Student: The target is a deoxynucleoside kinase domain-containing protein from Hyphomicrobiales, with this sequence: MIIWLSGPTGAGKTTMAGLLATVGYSVVRESAPSQLFADFVKDPGQYCSQVQEAIMRSRHSQWKALPDRKKVVFDRSIDEDFSIFCRMHGMSGLIDDETLQRLRVLCREFKEDMPVPDLILYLSADIETLAGRIKGHPKVIRDHLGTQLKLYDEWISGRPESLVRLDNSKCRLEILINAF

The starting design is a 73-residue minibinder: MSSLRDFIIRYIEFYDEEAEEGAGRLDLDLSEDDGDPTLTAEAASPAGYEVAARFFERNPEFVRRNRITLRRR

Here is the predicted structure of the unmutated complex.
């Protein structure tokens, strides 16, 4: 079973990934080197494309290194890396058009060497709820939430894969999962 | 225990064993009516409804015990 755990920043993906790990899923995490991410926060225009490439490479490397592929959950997918985040940063001007095309090709190459999902588990909440949850996130993350949500709405509407959508606007997912 | 936690685990296991690939869409809404969290599953397509209905049919005690409802859009 291959799951894509998808959704905007603050929607509860970390908590859901933790739940799936308790039932035997291997987690392929969204990750970049800590210093590179810190540089991106300080100077987004200079480091944005490097962060995006590092995330794609890390996701692919983690997949290739898995000893067992029977139960795998992707904490965001290779497709979201480009279709949501690279495109979001292109729209904001942090990634120029030439670089965006290079990242699109790179994403396609990785995607061809990575599995399609059996199920997309999509976590969502309204923008007011998400904005409140991410107040402690870097400004570059918080500033683009509206664009991120618009891109996710488009991405979800066009997908042929089986999908379970969870709207957690009314209650935080971590509270509901850990209620006892 | 959270009805959502238990639903997600059981539905994923059901889907891995029983459902056809590309079987449609299910929306899960969390509510706090009557002071307790409740879970409403709403199928966004006829194919999504048929998959979810099979899950409910095969897990009747779980569905009743956890107050999980299925709706068709």
């Amino acid at each position: 079973m291959i799951i894509w755990l998808s959704g905007p920043t603050g929607a509860g993906k970390t908590t859901m990934a933790g739940l799936l790990a308790t039932v035997g899923y291997s987690v392929v995490r969204e990750s970049a080197p800590s210093q590179l991410f810190a540089d991106f926060v300080k100077d987004p225009g200079q480091y944005c494309s490097q962060v995006q490439e590092a995330i794609m490479r890390s996701r692919h490397s983690q997949w290739k290194a898995l000893p067992d592929r029977k139960k795998v959950v992707f904490d965001r997918s290779i497709d979201e890396d480009f279709s949501i985040f690279c495109r979001m940063h292109g729209m904001s001007g942090l990634i120029d058009d030439e670089t965006l095309q290079r990242l699109r090709v790179l994403c396609r190459e990785f995607k061809e060497d990575m599995p399609v999902p059996d199920l997309i588990l999509y976590l969502s909440a309204d923008i007011e709820t998400l904005a409140g949850r991410i107040k402690g996130h870097p400004k570059v993350i918080r500033d683009h939430l509206g664009t991120q949500l618009k891109l996710y709405d488009e991405w979800i509407s066009g997908r042929p894969e089986s999908l379970v959508r969870l709207d957690n606007s009314k209650c935080r997912l971590e509270i509901l999962i850990n209620a006892f | 225990m959270s009805s959502l936690r238990d639903f997600i685990i059981r539905y994923i296991e059901f889907y891995d064993e029983e459902a056809e690939e590309g079987a449609g869409r299910l929306d899960l809404d969390l509510s706090e009516d009557d002071g307790d969290p409740t879970l409403t599953a709403e199928a966004a397509s006829p194919a999504g409804y048929e998959v979810a209905a099979r899950f409910f049919e095969r897990n009747p005690e779980f569905v009743r015990r956890n107050r999980i409802t299925l709706r068709r859009r």

Where do the two meet?

Tutor: Every structure and every change in binding here comes from computation, not measurement. The binder's first helix lays Leu4, Ile8, Ile9, Tyr11, Ile12 and Tyr15 across a largely hydrophobic target surface that includes Met1, Met16, Leu19, Val23, Tyr25, Val164 and Leu166. A loop then leads into the binder's first strand, and here Gly24, Leu26 and Leu28 form backbone hydrogen bonds along the target strand from Leu163 to Asp167.

Student: With that as the working design, what does L26P do in the first strand?

Tutor: Predicted binding is essentially unchanged, so Leu26 stays. Proline lacks a backbone NH, and the hydrogen bonds to target Leu163 and Arg165 give way to contact with Ser162. The binder shifts, and Gly24 loses its bond too, but Arg25 and Asp27 find new ones to the target backbone, which may compensate.

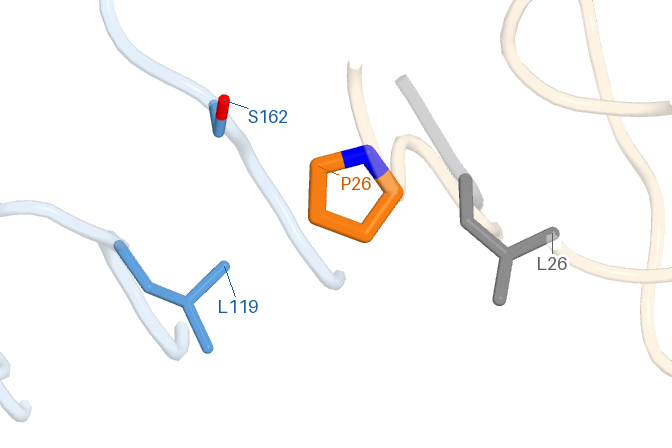
L26P near target Leu119 and Ser162, with the old binder overlaid on the new pose, the old side chain gray, the new one orange and target residues blue. Here and below, any dashes link polar atoms that lie close in one sampled model; only those that persist from model to model count as bonds in the text.

Student: What about I8T with I9K, in the first helix?

Tutor: That candidate comes out far behind in the prediction and is dropped. Ile8 rests against target Met16, and Ile9 against Leu19 and Val23, whereas the altered binder cannot be placed reliably. A polar threonine and a charged lysine probably suit this oily patch poorly, though their effects cannot be separated.

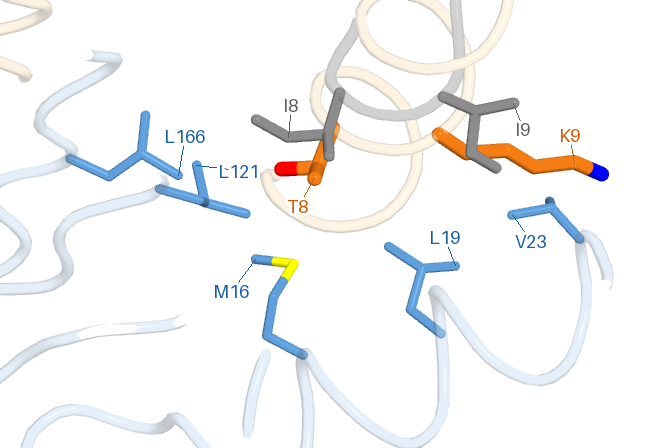
I8T and I9K with target Met16, Leu19 and Val23.

Student: And G22M in the loop, with R25F in the strand?

Tutor: Predicted binding is greatly reduced, and neither is kept. Gly22 only grazes target Ser162, while Arg25 hydrogen-bonds to the backbone of target Ile156 and Arg159. Phenylalanine's side chain cannot make those bonds, and methionine may restrict the loop, but without a dependable structure the cause stays open.

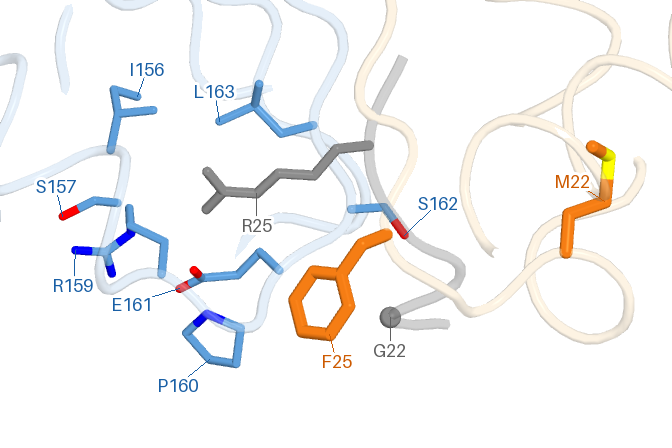
G22M and R25F overlaid on the earlier pose, near target Ile156, Arg159, Ser162 and Leu163.

Student: How does the loop take G24P?

Tutor: It is predicted to weaken binding, so glycine remains. Gly24 shares a backbone hydrogen bond with target Leu163, and the candidate's position on the target is uncertain. Proline's rigid ring probably disfavors the shape that leads the loop into the strand pairing.

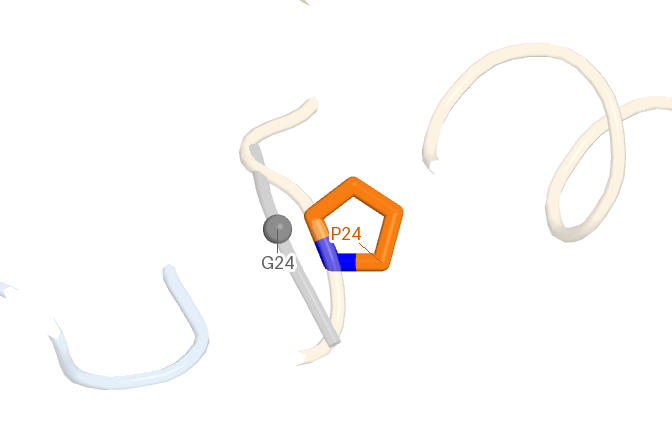
G24P, with no target residue near enough to draw.

Student: Suppose Y11R in the helix comes with L28V in the strand.

Tutor: The pair comes out behind in the prediction and is set aside. Tyr11 and Leu28 both lean on target Val164, and Leu28 also reaches Leu166. No trustworthy arrangement emerges afterward. Adding a charge and shortening a hydrophobic side chain could each spoil the cover over Val164.

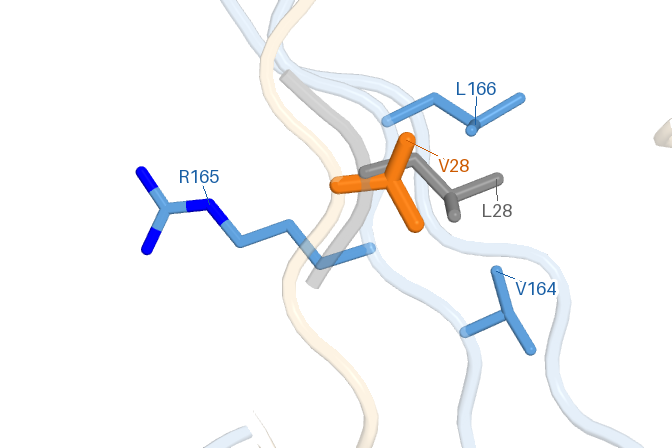
L28V beside target Val164, Arg165 and Leu166.

Student: What happens with I9V and R25S?

Tutor: Predicted binding stays about level, and the working design stands. Valine still meets target Leu19 and Val23, so a smaller hydrophobic residue seems adequate there. Ser25 keeps none of arginine's steady contacts, and binder Pro37 leaves target Leu176. This suggests that Arg25's hydrogen bonds are dispensable, and that their loss alone does not explain the G22M and R25F result.

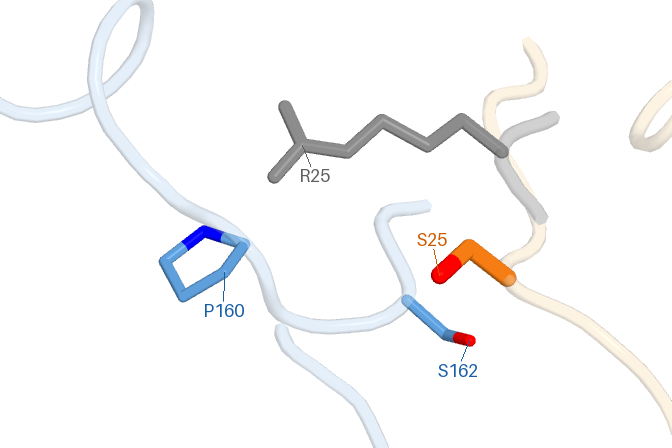
R25S near target Pro160 and Ser162, with the old binder overlaid on the new pose.

Student: How about L28R and S31Q, both in the first strand?

Tutor: They are predicted to weaken binding sharply and are discarded. Ser31 merely brushes target Lys170, but Leu28 covers Val164 and Leu166 while its backbone pairs with Arg165 and Asp167. The candidate finds no convincing fit. A charge at that hydrophobic spot is the likelier cause, though it is not isolated.

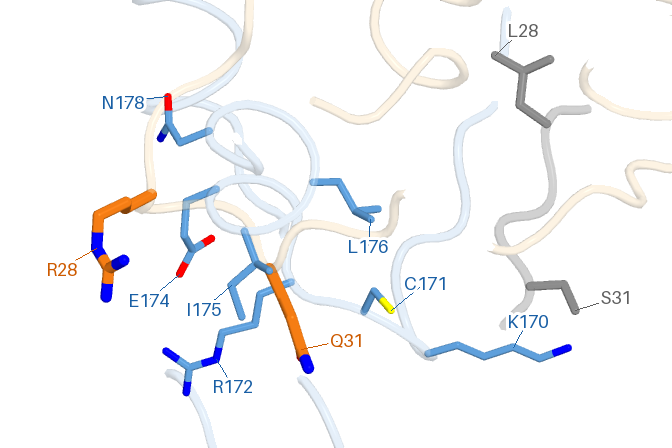
L28R and S31Q overlaid on the earlier pose, with target Lys170, Cys171 and Leu176.

Student: Does I12L, in the first helix, make a difference?

Tutor: Hardly any to predicted binding, so Ile12 is retained. Isoleucine touches target Ile3 and Tyr25, and leucine touches Met1 and Ile3. Binder Tyr11 and Arg25 also lose contact with target Val164 and Ile156, respectively. This patch apparently accepts either branching pattern in a hydrophobic residue of this size.

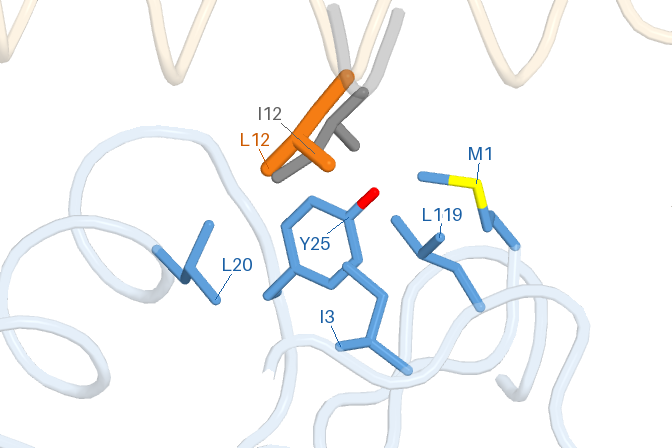
I12L among target Met1, Ile3, Leu20, Tyr25 and Leu119.

Student: And V51L, in the second helix?

Tutor: Predicted binding is improved, and V51L joins the working design. Neither valine nor leucine has a lasting contact with the target, and binder Leu4 and Arg25 actually lose their respective contacts with target Leu166 and Ile156. The contacts do not explain the gain, although leucine might fill the binder's own fold better.

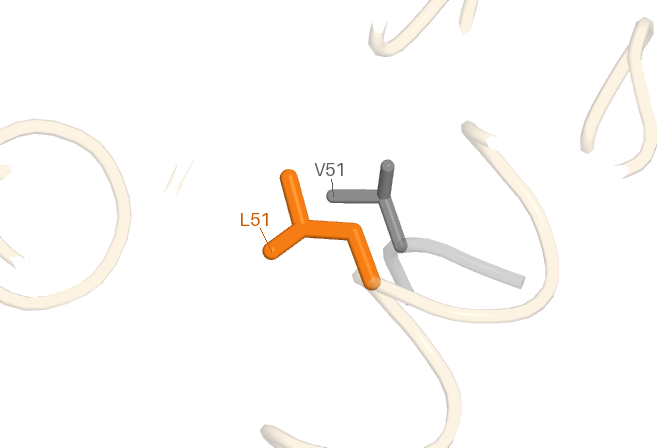
V51L, with no target residue within drawing range.

Student: On that background, what do R25I and D27E do in the strand?

Tutor: They reduce predicted binding and are not carried forward. Position 25 still lies against target Leu163, and position 27 against Arg165. Farther along, binder Leu30 loses a backbone hydrogen bond with target Asp167 and its contact with Asn168, but whether that causes the decline is unclear.

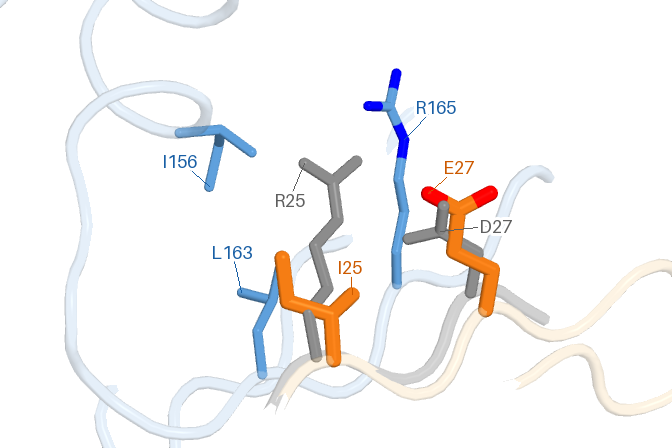
R25I and D27E with target Ile156, Leu163 and Arg165.

Student: What if the strand takes L26R and L28R?

Tutor: That falls far behind in the prediction, so both leucines stay. Their backbones pair with target Leu163, Arg165 and Asp167, and with the arginines no reliable complex appears. Two more positive charges near target Arg165, one replacing the hydrophobic cover on Val164 and Leu166, plausibly disrupt the pairing.

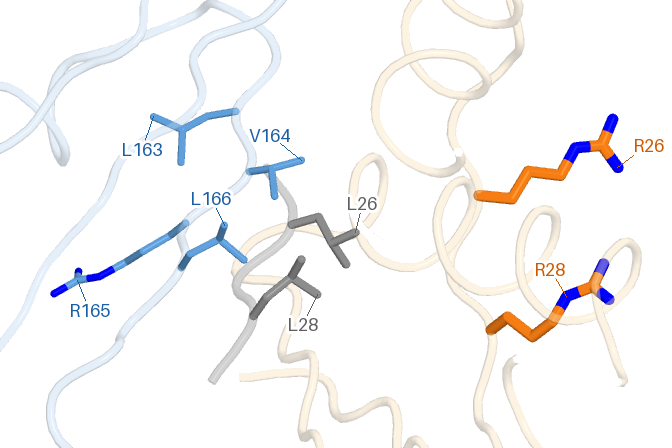
L26R and L28R overlaid on the earlier pose, along target Leu163 to Leu166.

Student: And D29H, in the same strand?

Tutor: Predicted binding is about the same, and Asp29 remains. Aspartate sits near the like charge of target Asp167, which histidine only skims. Removing that repulsion may be offset by binder Leu30 losing its bond to target Asp167 and its contact with Asn168. Those same losses accompany R25I and D27E, so they need not mean a decline.

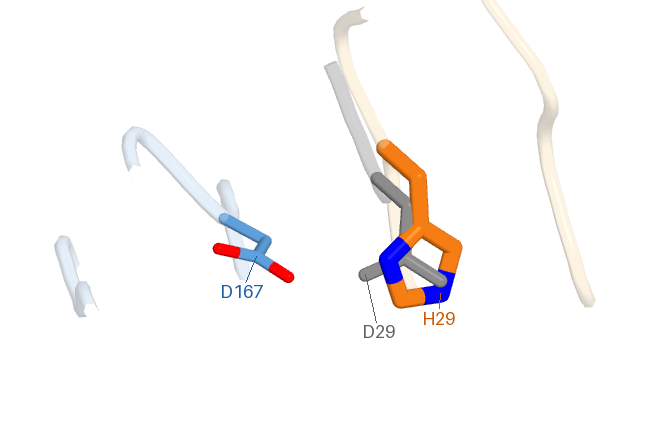
D29H beside target Asp167.

Student: What comes of S3A in the first helix with P37F in the second strand?

Tutor: This candidate comes out ahead in the prediction, and both replacements enter the working design. Position 3 has no steady target contact either way, and Phe37 gives up proline's contact with target Leu176. Binder Leu4 regains target Leu166, and Asp29 is no longer close to target Asp167, but Asp27 leaves target Arg165 and Leu28 loses its bond to Asp167. Alanine may steady the helix, though the contacts give no clear explanation and neither replacement can take sole credit.

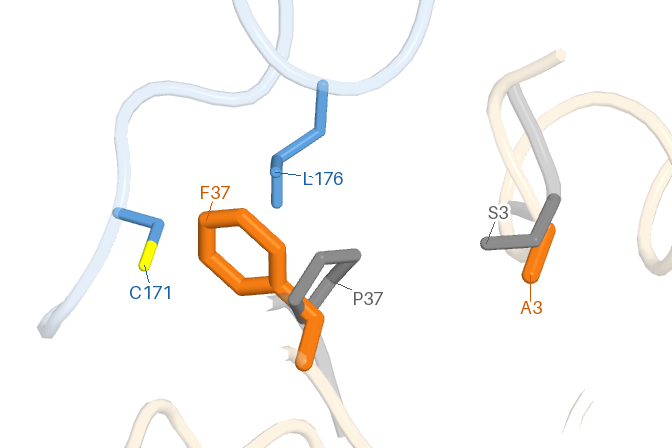
S3A and P37F, with target Cys171 and Leu176.

Student: How does L28Y fare in the first strand?

Tutor: Predicted binding is reduced, so Leu28 is kept. Tyrosine preserves the contact with target Val164 and the backbone bond to Arg165, but neighboring binder Leu26 loses its own bond to Arg165. The bulkier ring may strain the strand pairing, outweighing new contacts such as binder Leu4 with target Leu173.

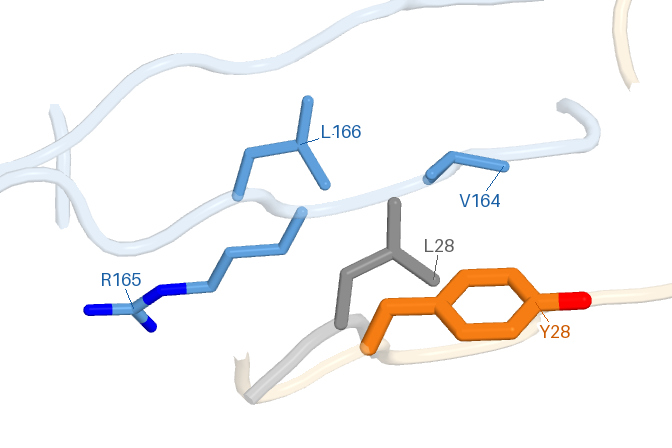
L28Y against target Val164, Arg165 and Leu166.

Student: What does G24P do in the present working design?

Tutor: It is again predicted to weaken binding and is left out. Gly24 now hydrogen-bonds through its backbone to target Ser162 and Leu163, while proline makes only glancing contact with them. That fits a need for glycine's flexibility or its backbone NH.

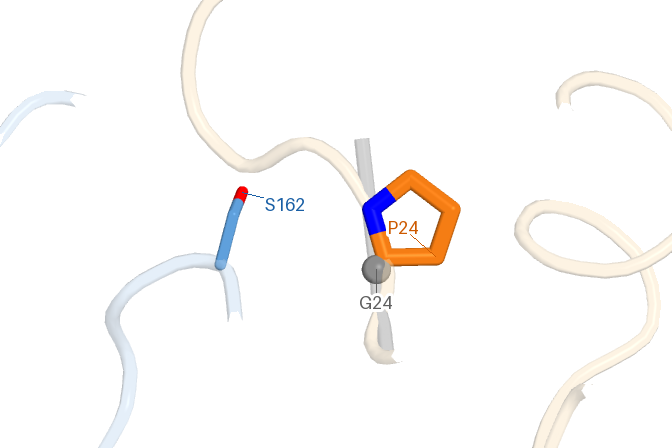
G24P next to target Ser162.

Student: And L26M with L30Y, along the first strand?

Tutor: Predicted binding barely moves, so neither is adopted. Met26 keeps leucine's backbone bonds to target Leu163 and Arg165. Tyr30 retains the contact with target Cys171 and adds a hydrogen bond to Asn168. Other contacts appear too, but polar bonds near the surface may gain little over bonds to water.

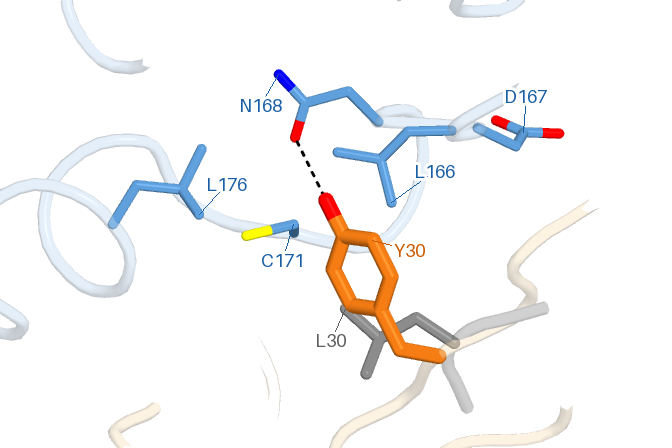
L30Y near target Asp167, Asn168, Cys171 and Leu176.

Student: What about A23E in the loop, together with L28R?

Tutor: Predicted binding is much reduced, and the pair is rejected. Ala23's backbone bonds to target Ser162 and Leu28 sits on Val164, but the candidate has no well-defined placement. Every candidate carrying Arg28 drops steeply, which implicates that charge, although it always comes with another replacement.

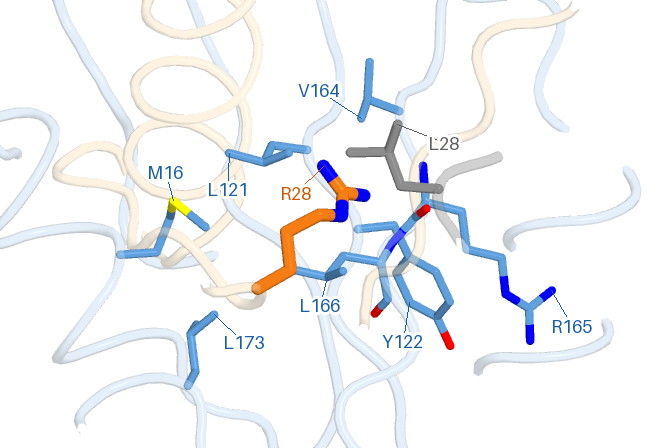
L28R overlaid on the earlier pose, among target Met16, Leu121, Val164 and Leu166.

Student: How do I8L and Y15F fare in the first helix?

Tutor: They are predicted to strengthen binding, and both go into the working design. Leu8 keeps the contact with target Met16 and also reaches Leu19. Phe15 still nestles against target Met1, Leu119 and Ser162, without tyrosine's hydrogen bonds to Ser162 and the Asp118 backbone. Binder Asp27 regains target Arg165. Hydrophobic fit may matter more here than the hydroxyl, though either replacement could supply the gain.

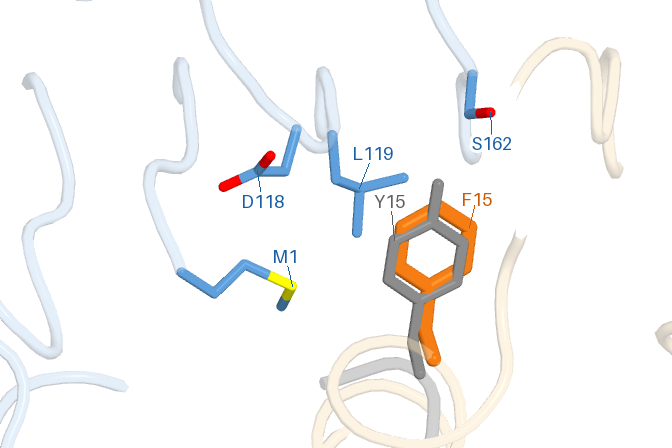
Y15F with target Met1, Asp118, Leu119 and Ser162.

Student: Which design is best overall?

Tutor: The one carrying S3A, I8L, Y15F, P37F and V51L, which comes out far ahead of the start in the prediction and has a confidently modelled interface: MSALRDFLIRYIEFFDEEAEEGAGRLDLDLSEDDGDFTLTAEAASPAGYELAARFFERNPEFVRRNRITLRRR

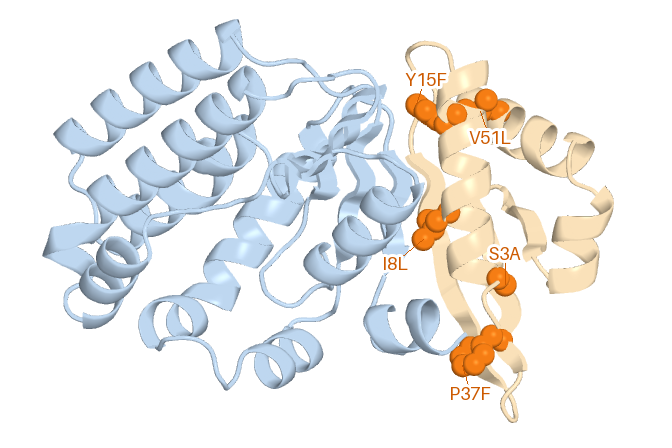
The whole final complex, with the target pale blue, the binder pale orange and side chains that differ from the start as orange spheres.

Student: So what does this target want from a binder?

Tutor: The predictions favor a hydrophobic helix face beside a paired strand. On the helix, aliphatic side chains at 4, 8, 9 and 12 cover target Leu166, Leu176, Met16, Leu19, Val23, Met1 and Tyr25. Aromatic rings at 11 and 15 meet target Val164 and the patch around Leu119. Gly24, Leu26 and Leu28 supply backbone bonds to target Leu163 and Arg165, with leucine the favored fit at 28 over Val164 and Leu166.

Positions 26, 29 and 30 appear more tolerant, and Leu51 shows that a residue away from the interface can matter. The predictions argue against proline at 24 and tyrosine at 28 and, on the evidence of paired replacements, against polar or charged side chains at 8, 9, 11 and especially 28.